Designing a minibinder for a Clostridium CxxC motif-containing protein

How does a small protein hold on to a surface where exposed backbone, hydrophobic side chains and charges lie close together? Each polar group it covers gives up water and needs a new partner, while each nonpolar patch calls for a matching shape. That was the problem posed by this site on a CxxC motif-containing protein from Clostridium.

The target sequence was: MIDKLICTVCPTACKISITENKEGNYQVAGNRCEKGKNYAIQEIENPVRIFTTTINIKGGNIKRLPVRSKEPVSKSIVTDLVKPVKEIEINAPVKKGDIIIENILGLGIDIVASRSVNIDDNY

The starting binder, 65 residues long, was: MSEKIKKLIKKLAEEYGAEVEVYEEEKYIEIRLSRAPVAIIFYEGVDDEEIEEALEEALRHYKLR

Backbone model:
């Protein structure tokens, strides 16, 4: 079992390898600092992700609006967000950062627009 | 997902210095970039052109921050 990770804490962007030894401890290689080791262990035990997808938008100069979770969410629940988000349809205009879905699934997490979409220009 | 889009994803990842992993059975992409939270892009029911746009937007957002 070999996972290849890029450390997102360290400016060096270390490539980290993680394996579990027979004693149940994690062996971390490739990190240059303790922050990289802690990042790698968190990735194994409780990975989090910024949820991203696109939704339909009417009347805009583009037909799909990119949206994202405002905060990282646990990877164990991130797939549950797909269906309620895909069912949303909104109208232009929309500004970057606008809340598209407040408190999705009661999780305390807002889904926001990742870019602005203007009303369609006729030229 | 078409091979054309997979090549584009790899090209964009290299341009931005990002690691990108495609999970075709689960229909999502993971993006890892230095100094950014790990992103997951769900593309089920999304046209190839829209996948490209979502990926480019995600990468631009992370590169500039």
């Amino acid at each position: 079992m070999i996972d290849k990770l890029i450390c997102t804490v360290c400016p060096t962007a270390c490539k980290i390898s993680i394996t579990e030894n027979k004693e149940g401890n994690y062996q971390v290689a490739g990190n240059r600092c303790e922050k990289g080791k802690n990042y790698a262990i968190q990735e194994i035990e409780n990975p989090v992700r910024i949820f991203t997808t696109t939704i339909n938008i009417k009347g805009g100069n583009i037909k799909r609006l990119p949206v994202r979770s405002k905060e990282p969410v646990s990877k164990s629940i991130v797939t549950d967000l797909v269906k309620p988000v895909k069912e949303i349809e909104i109208n232009a205009p929309v500004k970057k950062g606008d809340i598209i879905i407040e408190n999705i699934l009661g999780l305390g997490i807002d889904i926001v627009a990742s870019r602005s979409v203007n009303i369609d220009d006729n030229y | 997902m078409s091979e054309k889009i997979k090549k584009l994803i790899k090209k964009l990842a290299e341009e931005y210095g990002a690691e990108v992993e495609v999970y075709e059975e689960e229909k999502y992409i993971e993006i890892r970039l230095s100094r950014a939270p790990v992103a997951i892009i769900f593309y089920e029911g999304v046209d190839d052109e829209e996948i490209e746009e979502a990926l480019e937007e995600a990468l631009r957002h992370y590169k500039l921050r």

All structures and binding effects here were computed, and none was measured. In the starting model, the binder's third strand ran along a target strand, with its second strand and second helix reaching neighboring surfaces.

The first trial combined E30->V, R32->Y and F42->K in the binder. On the second strand, E30 had formed salt bridges with target R49 and K75, and R32 with target E43. On the third, F42 had rested against target F51, V78, T79 and V82. The prediction was a far looser binder than the start. No reliable pose emerged, so lost charge pairs and a lysine in a nonpolar patch were only possible explanations.

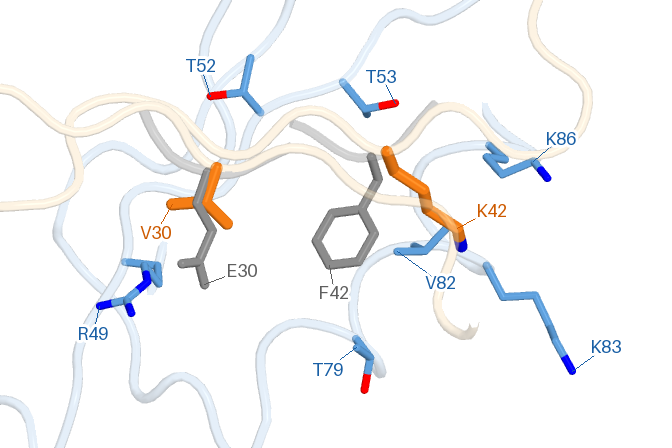
Binder F42->K and E30->V, laid onto the earlier pose, with old side chains gray, new ones orange, and target residues including R49, T79 and V82 blue. Only one of the repeated predictions is pictured each time, with dashes for its possible hydrogen bonds; the description keeps to bonds found in a majority of the models.

The second trial made I41->F in the binder's third strand, where isoleucine had touched target T52. Adding it was expected to make binding tighter. The phenylalanine reached target T52, T53 and T54, suggesting that a broad ring covered this threonine stretch better. The replacement was carried forward.

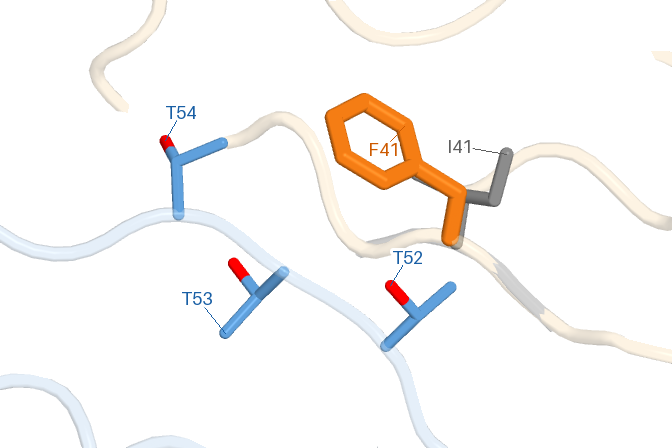
Binder I41->F beside target T52, T53 and T54.

The third trial tried F42->Q alone, at the binder ring lying against target F51, V78, T79 and V82. Its predicted binding paralleled the best design so far, and it was not kept. The pose shifted, but glutamine still touched target F51 and V82 and kept the backbone hydrogen bonds to T52 and T53. Apparently the ring was dispensable.

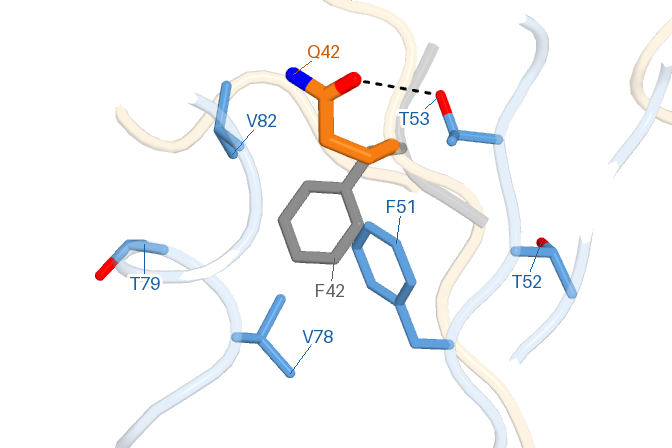
Binder F42->Q among target F51, T53, V78 and V82.

The fourth trial paired A39->V, on the third strand, with E57->F, on the second helix. Binder A39 had grazed target R49 and I50, and E57 had leaned on target R115. Against the best design so far, predicted binding was about unchanged. Valine met target T52 and phenylalanine met S114 and R115, but the added contact brought no evident gain, and neither stayed.

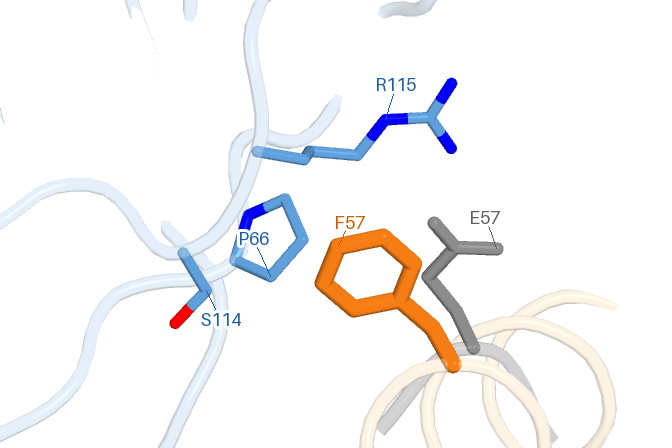
Binder E57->F near target P66, S114 and R115.

The fifth trial repeated A39->V and E57->F and added Y62->F, at a binder helix position with no lasting target contact. The set was predicted to be neutral for binding and was set aside. Binder F62 reached target R68 and V39 met T52, while F57 lay against S114 alone, so gains and losses may have cancelled.

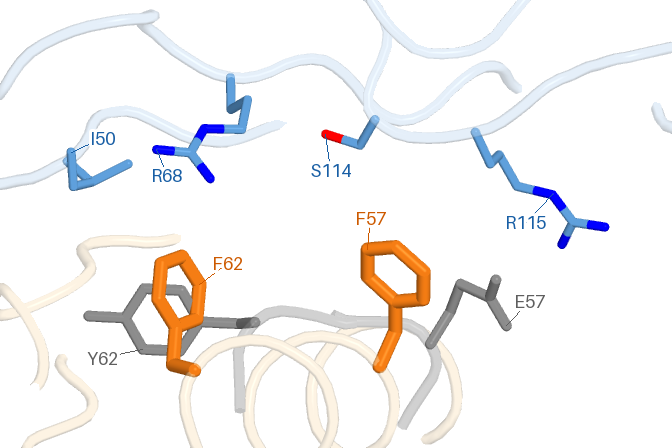
Binder E57->F and Y62->F with target I50, R68, S114 and R115.

The sixth trial made Y28->K in the second strand, with A36->F and V38->P in the following loop. Binder Y28 had brushed target K75, A36 had brushed T8, and V38 had touched R49 and bonded to the backbone of I50. The modelled binder came out on par with the best design so far, which stood. Proline preserved the valine's contacts, and a new backbone bond to target T8 perhaps offset binder E30's lost bridge to K75.

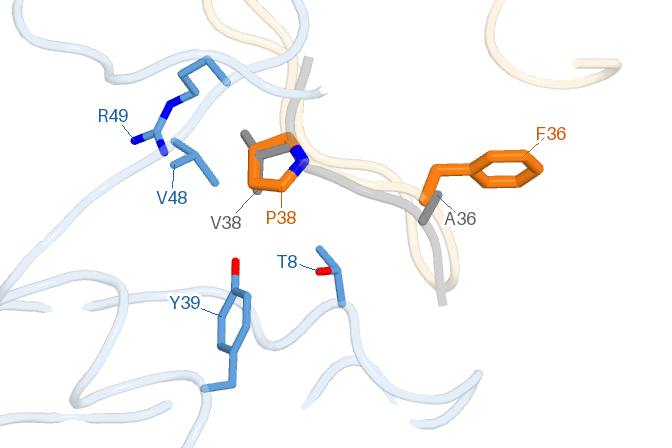
Binder V38->P and A36->F near target T8, Y39, V48 and R49.

The seventh trial joined A39->V and F42->Q, changing the alanine near target I50 and the ring against target F51 and V82. Adding them was expected to make little difference, and they were not adopted. Valine again met target T52, and glutamine retained the backbone bonds, which probably kept the strands paired.

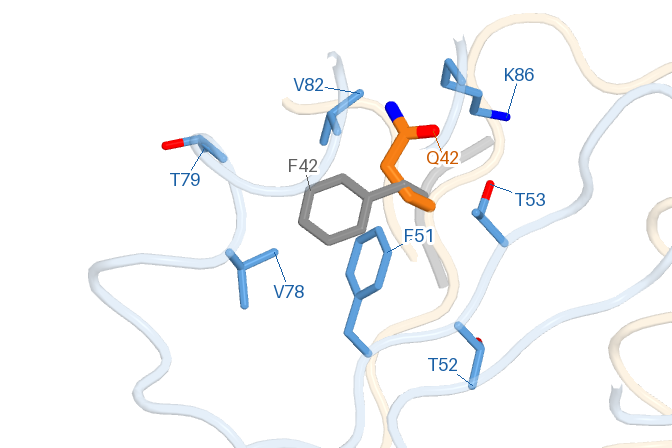
Binder F42->Q with target F51, T52, T53 and V82.

The eighth trial combined Y28->R and E30->V. Binder Y28 had only skimmed target K75, whereas E30 had paired with R49 and K75. In prediction, this variant greatly underperformed the best design so far, and it could not be placed with confidence. Since a positive residue at binder position 28 had been tolerated earlier, losing the glutamate was the likelier cause.

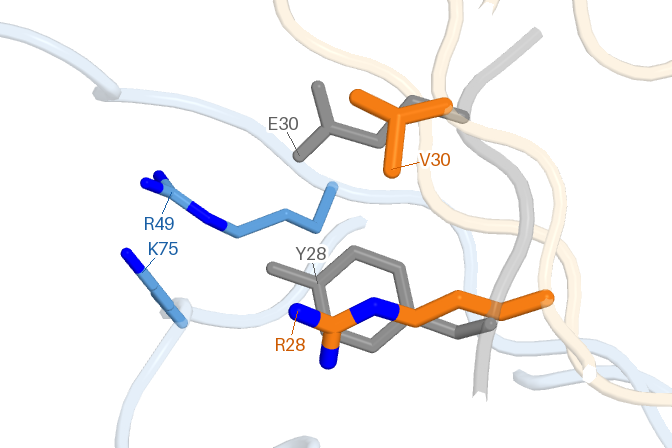
Binder E30->V and Y28->R with target R49 and K75.

The ninth trial made E19->S, S34->D and F41->S. Binder E19, on the first strand, had lightly touched target I6, and loop residue S34 had grazed C10, P11 and A13. Binder F41 had covered target T52 through T54. Against the best design so far, the set was predicted to leave a far poorer binder. Removing the ring was a plausible cause, but there was no trustworthy pose to check.

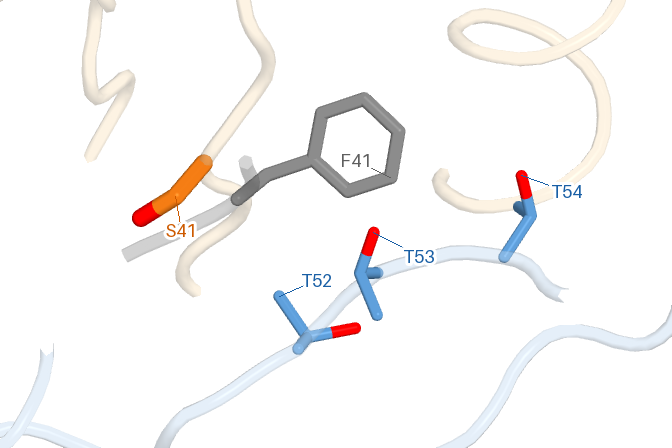
Binder F41->S, laid onto the earlier pose, beside target T52, T53 and T54.

The tenth trial paired A39->V with V46->M. Binder A39 had sat loosely by target R49 and I50, and loop residue V46 by T54, R64 and K86. The pair was predicted to be favorable for binding, and both were carried forward. Valine met target T52, and methionine took over T54 from binder F41. Since A39->V had appeared only in neutral variants before, methionine's longer reach probably mattered, though it was not tested alone.

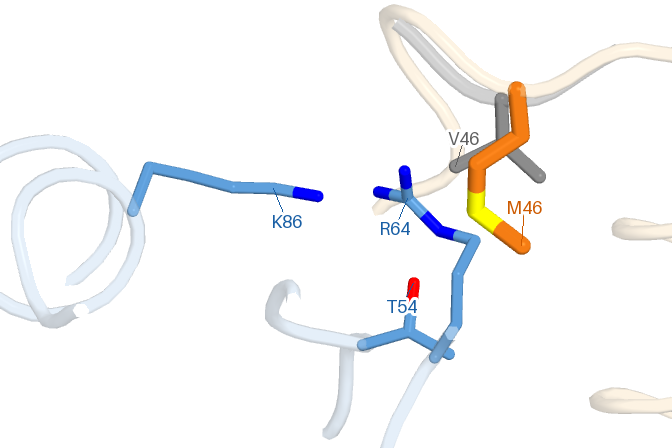
Binder V46->M near target T54, R64 and K86.

The eleventh trial brought E30->I, P37->S and M46->L. Binder E30 had bridged target R49 and K75, loop residue P37 had rested on I50, and M46 on T54. The computed result was a much looser binder than the best design so far. The pose shifted, the new residues made only glancing contact, and binder R32 lost target E43. This fitted a need for the acid at position 30 without isolating it.

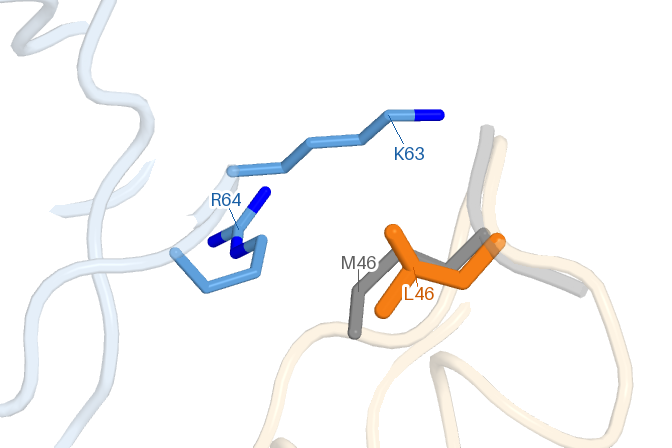
Binder M46->L near target K63 and R64, with the old binder laid onto the new pose.

The twelfth trial combined F42->Q, E57->F and Y62->F. Binder F42 had occupied the patch around target F51, E57 had by now only grazed P66, S114 and R115, and Y62 had settled on I50. Adding these was expected to tighten binding, and all were carried forward. Glutamine gained a hydrogen bond to target T53. Binder F57 lay against target P66, S114 and R115, and F62 against I50, T52 and R68. Each replacement had appeared in neutral variants, so the benefit seemed to depend on their combination or on the changed background.

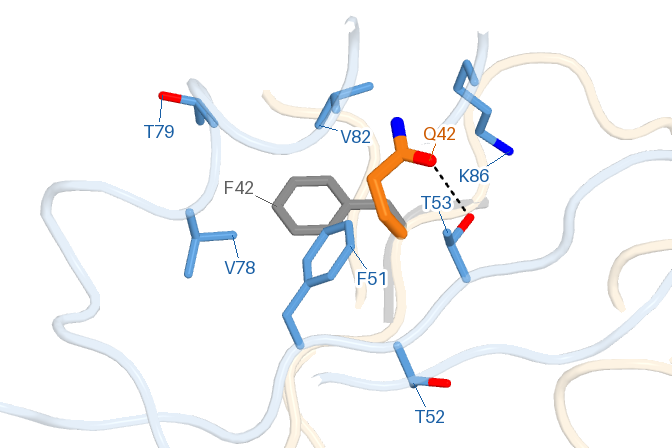
Binder F42->Q beside target F51, T52, T53 and V82.

The thirteenth trial made H61->W and F62->W on the second helix. Binder H61 had hydrogen-bonded to target R68 and touched S114, while F62 had touched I50, T52 and R68. The variant's predicted binding fell below that of the best design so far. Binder W61 merely brushed target R68 and K96, and W62 found no steady partner. The tryptophans were perhaps too bulky to sit there.

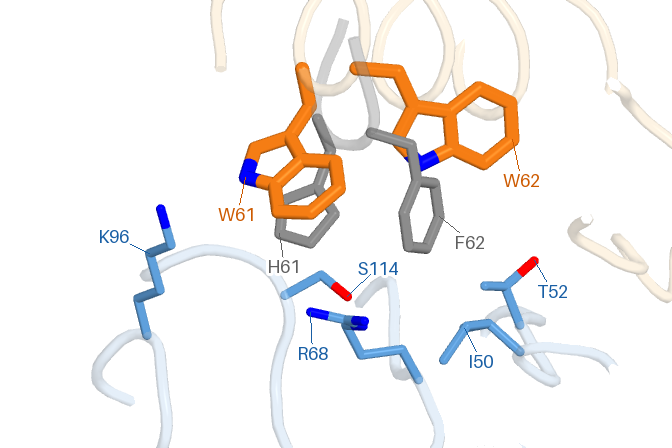
Binder H61->W and F62->W with target I50, R68, K96 and S114.

The fourteenth trial made I40->V, M46->E and H61->E. Binder I40, on the third strand, had pressed against target R49, K75 and V78, M46 against T54, and H61 against R68 and S114. Relative to the best design so far, the model gave a much poorer binder. The glutamates did form salt bridges, with target R64, K86 and R68, but valine lost K75 and V78. The new charge pairs may not have repaid the lost packing and the cost of shedding water.

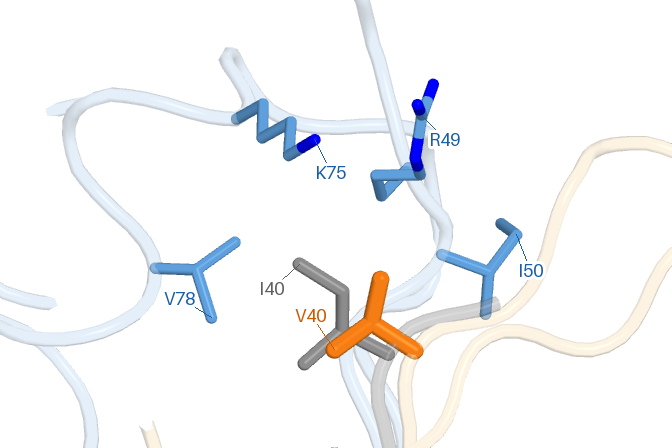
Binder I40->V among target R49, I50, K75 and V78.

The fifteenth trial paired E50->S with F62->Y on the second helix. Binder E50 had formed a salt bridge with target R64, and F62 had lain against I50, T52 and R68. The pair was predicted to be unfavorable for binding. Serine lost the bridge, tyrosine made only faint contact, and binder H61 lost its hydrogen bond to target R68. The missing charge, the added ring hydroxyl, or both could have been responsible.

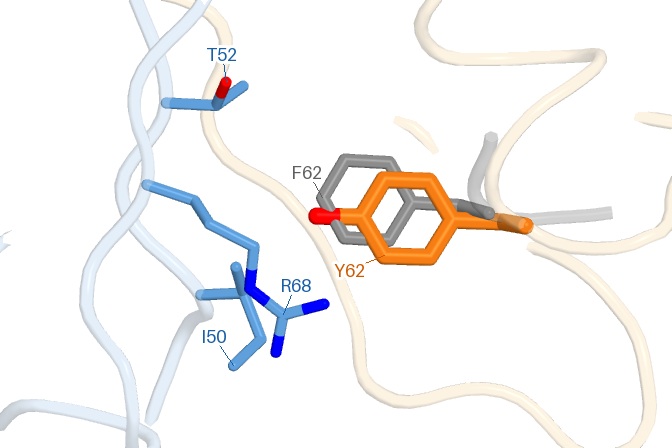
Binder F62->Y near target I50, T52 and R68.

The sixteenth trial combined R35->E, E44->F and F57->L. In the binder's loops, R35 had touched target P11 and E44 had made a backbone hydrogen bond to K86. Binder F57 had covered target P66, S114 and R115. The binder was predicted to be far looser than the best design so far. The loop contacts survived, but leucine scarcely reached target P66 and R115, making the lost ring one likely contributor.

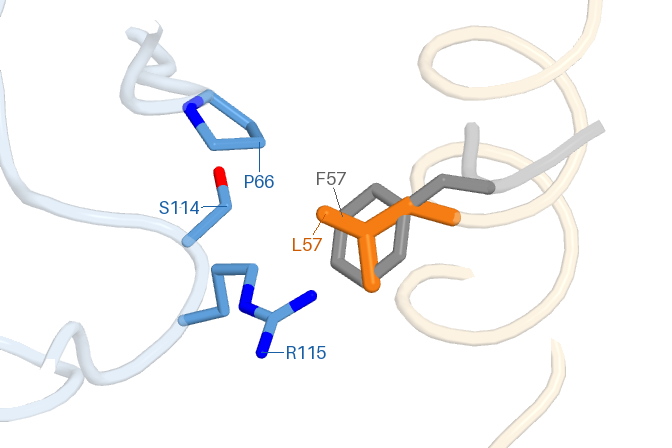
Binder F57->L beside target P66, S114 and R115.

The seventeenth trial joined R35->E with F62->G, changing the arginine on target P11 and the ring on target I50, T52 and R68. Adding them was expected to weaken binding. Glutamate kept target P11 and gained T8 and C10, while glycine made no sustained contact. Lost packing or a more flexible helix could explain the result, though the charge reversal could not be excluded.

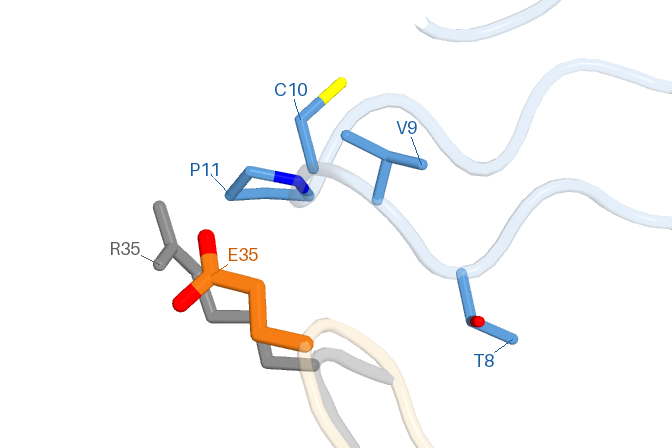
Binder R35->E alongside target T8, V9, C10 and P11.

The eighteenth trial made P37->W and E50->Y. Binder P37 had rested on target I50, and E50 had paired with R64. The variant's modelled binding fell far short of the best design so far. The binder took a different pose, with tryptophan on target P47 and R49 and tyrosine on P66 and R115. Added bulk and the lost salt bridge may have disfavored the earlier arrangement.

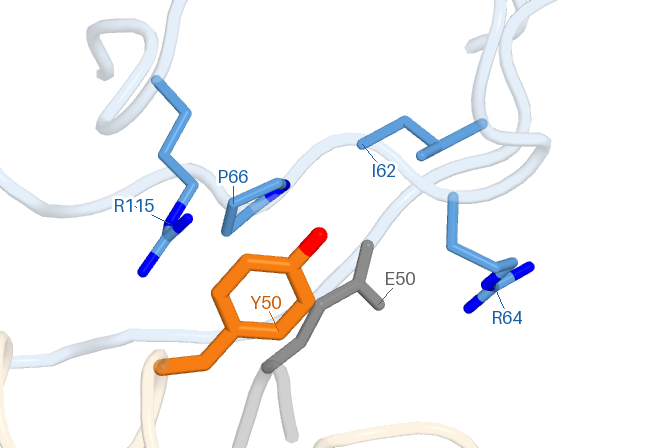
Binder E50->Y with target R64, P66 and R115, the old binder laid onto the new pose.

The best design overall came from the twelfth trial and carried A39->V, I41->F, F42->Q, V46->M, E57->F and Y62->F. It was predicted to bind far better than the start, with a confidently modelled interface.

Its sequence was: MSEKIKKLIKKLAEEYGAEVEVYEEEKYIEIRLSRAPVVIFQYEGMDDEEIEEALEFALRHFKLR

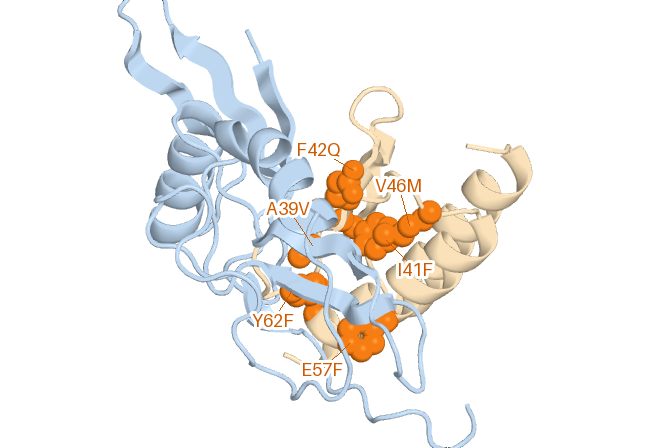
The whole final complex, with the target pale blue, the binder pale orange, and side chains that differ from the start as orange spheres.

What the predictions favored was a binder that paired its backbone with target I50 and T52 through positions 38, 40 and 42, then covered the surrounding surface. That meant binder I40 reaching target V78, V39 and the F41 ring over target T52, and a long nonpolar M46 on target T54. Position 42 accepted phenylalanine or glutamine. On the binder's helix, the favored combination put F57 by target P66 and R115, H61 by target R68, and F62 by target I50.

Around that core, the predictions favored keeping the original charge pairs: binder E30 with target R49 and K75, binder R32 with target E43, and binder E50 with target R64. They disfavored variants that removed those charges, shrank positions 40, 41 or 57, put acids at 46 and 61, or exchanged F62 for tryptophan, tyrosine or glycine. Those replacements all came in groups, so each warning was an inference, best supported where it recurred, as with the acid at 30 and the plain phenyl ring at 62.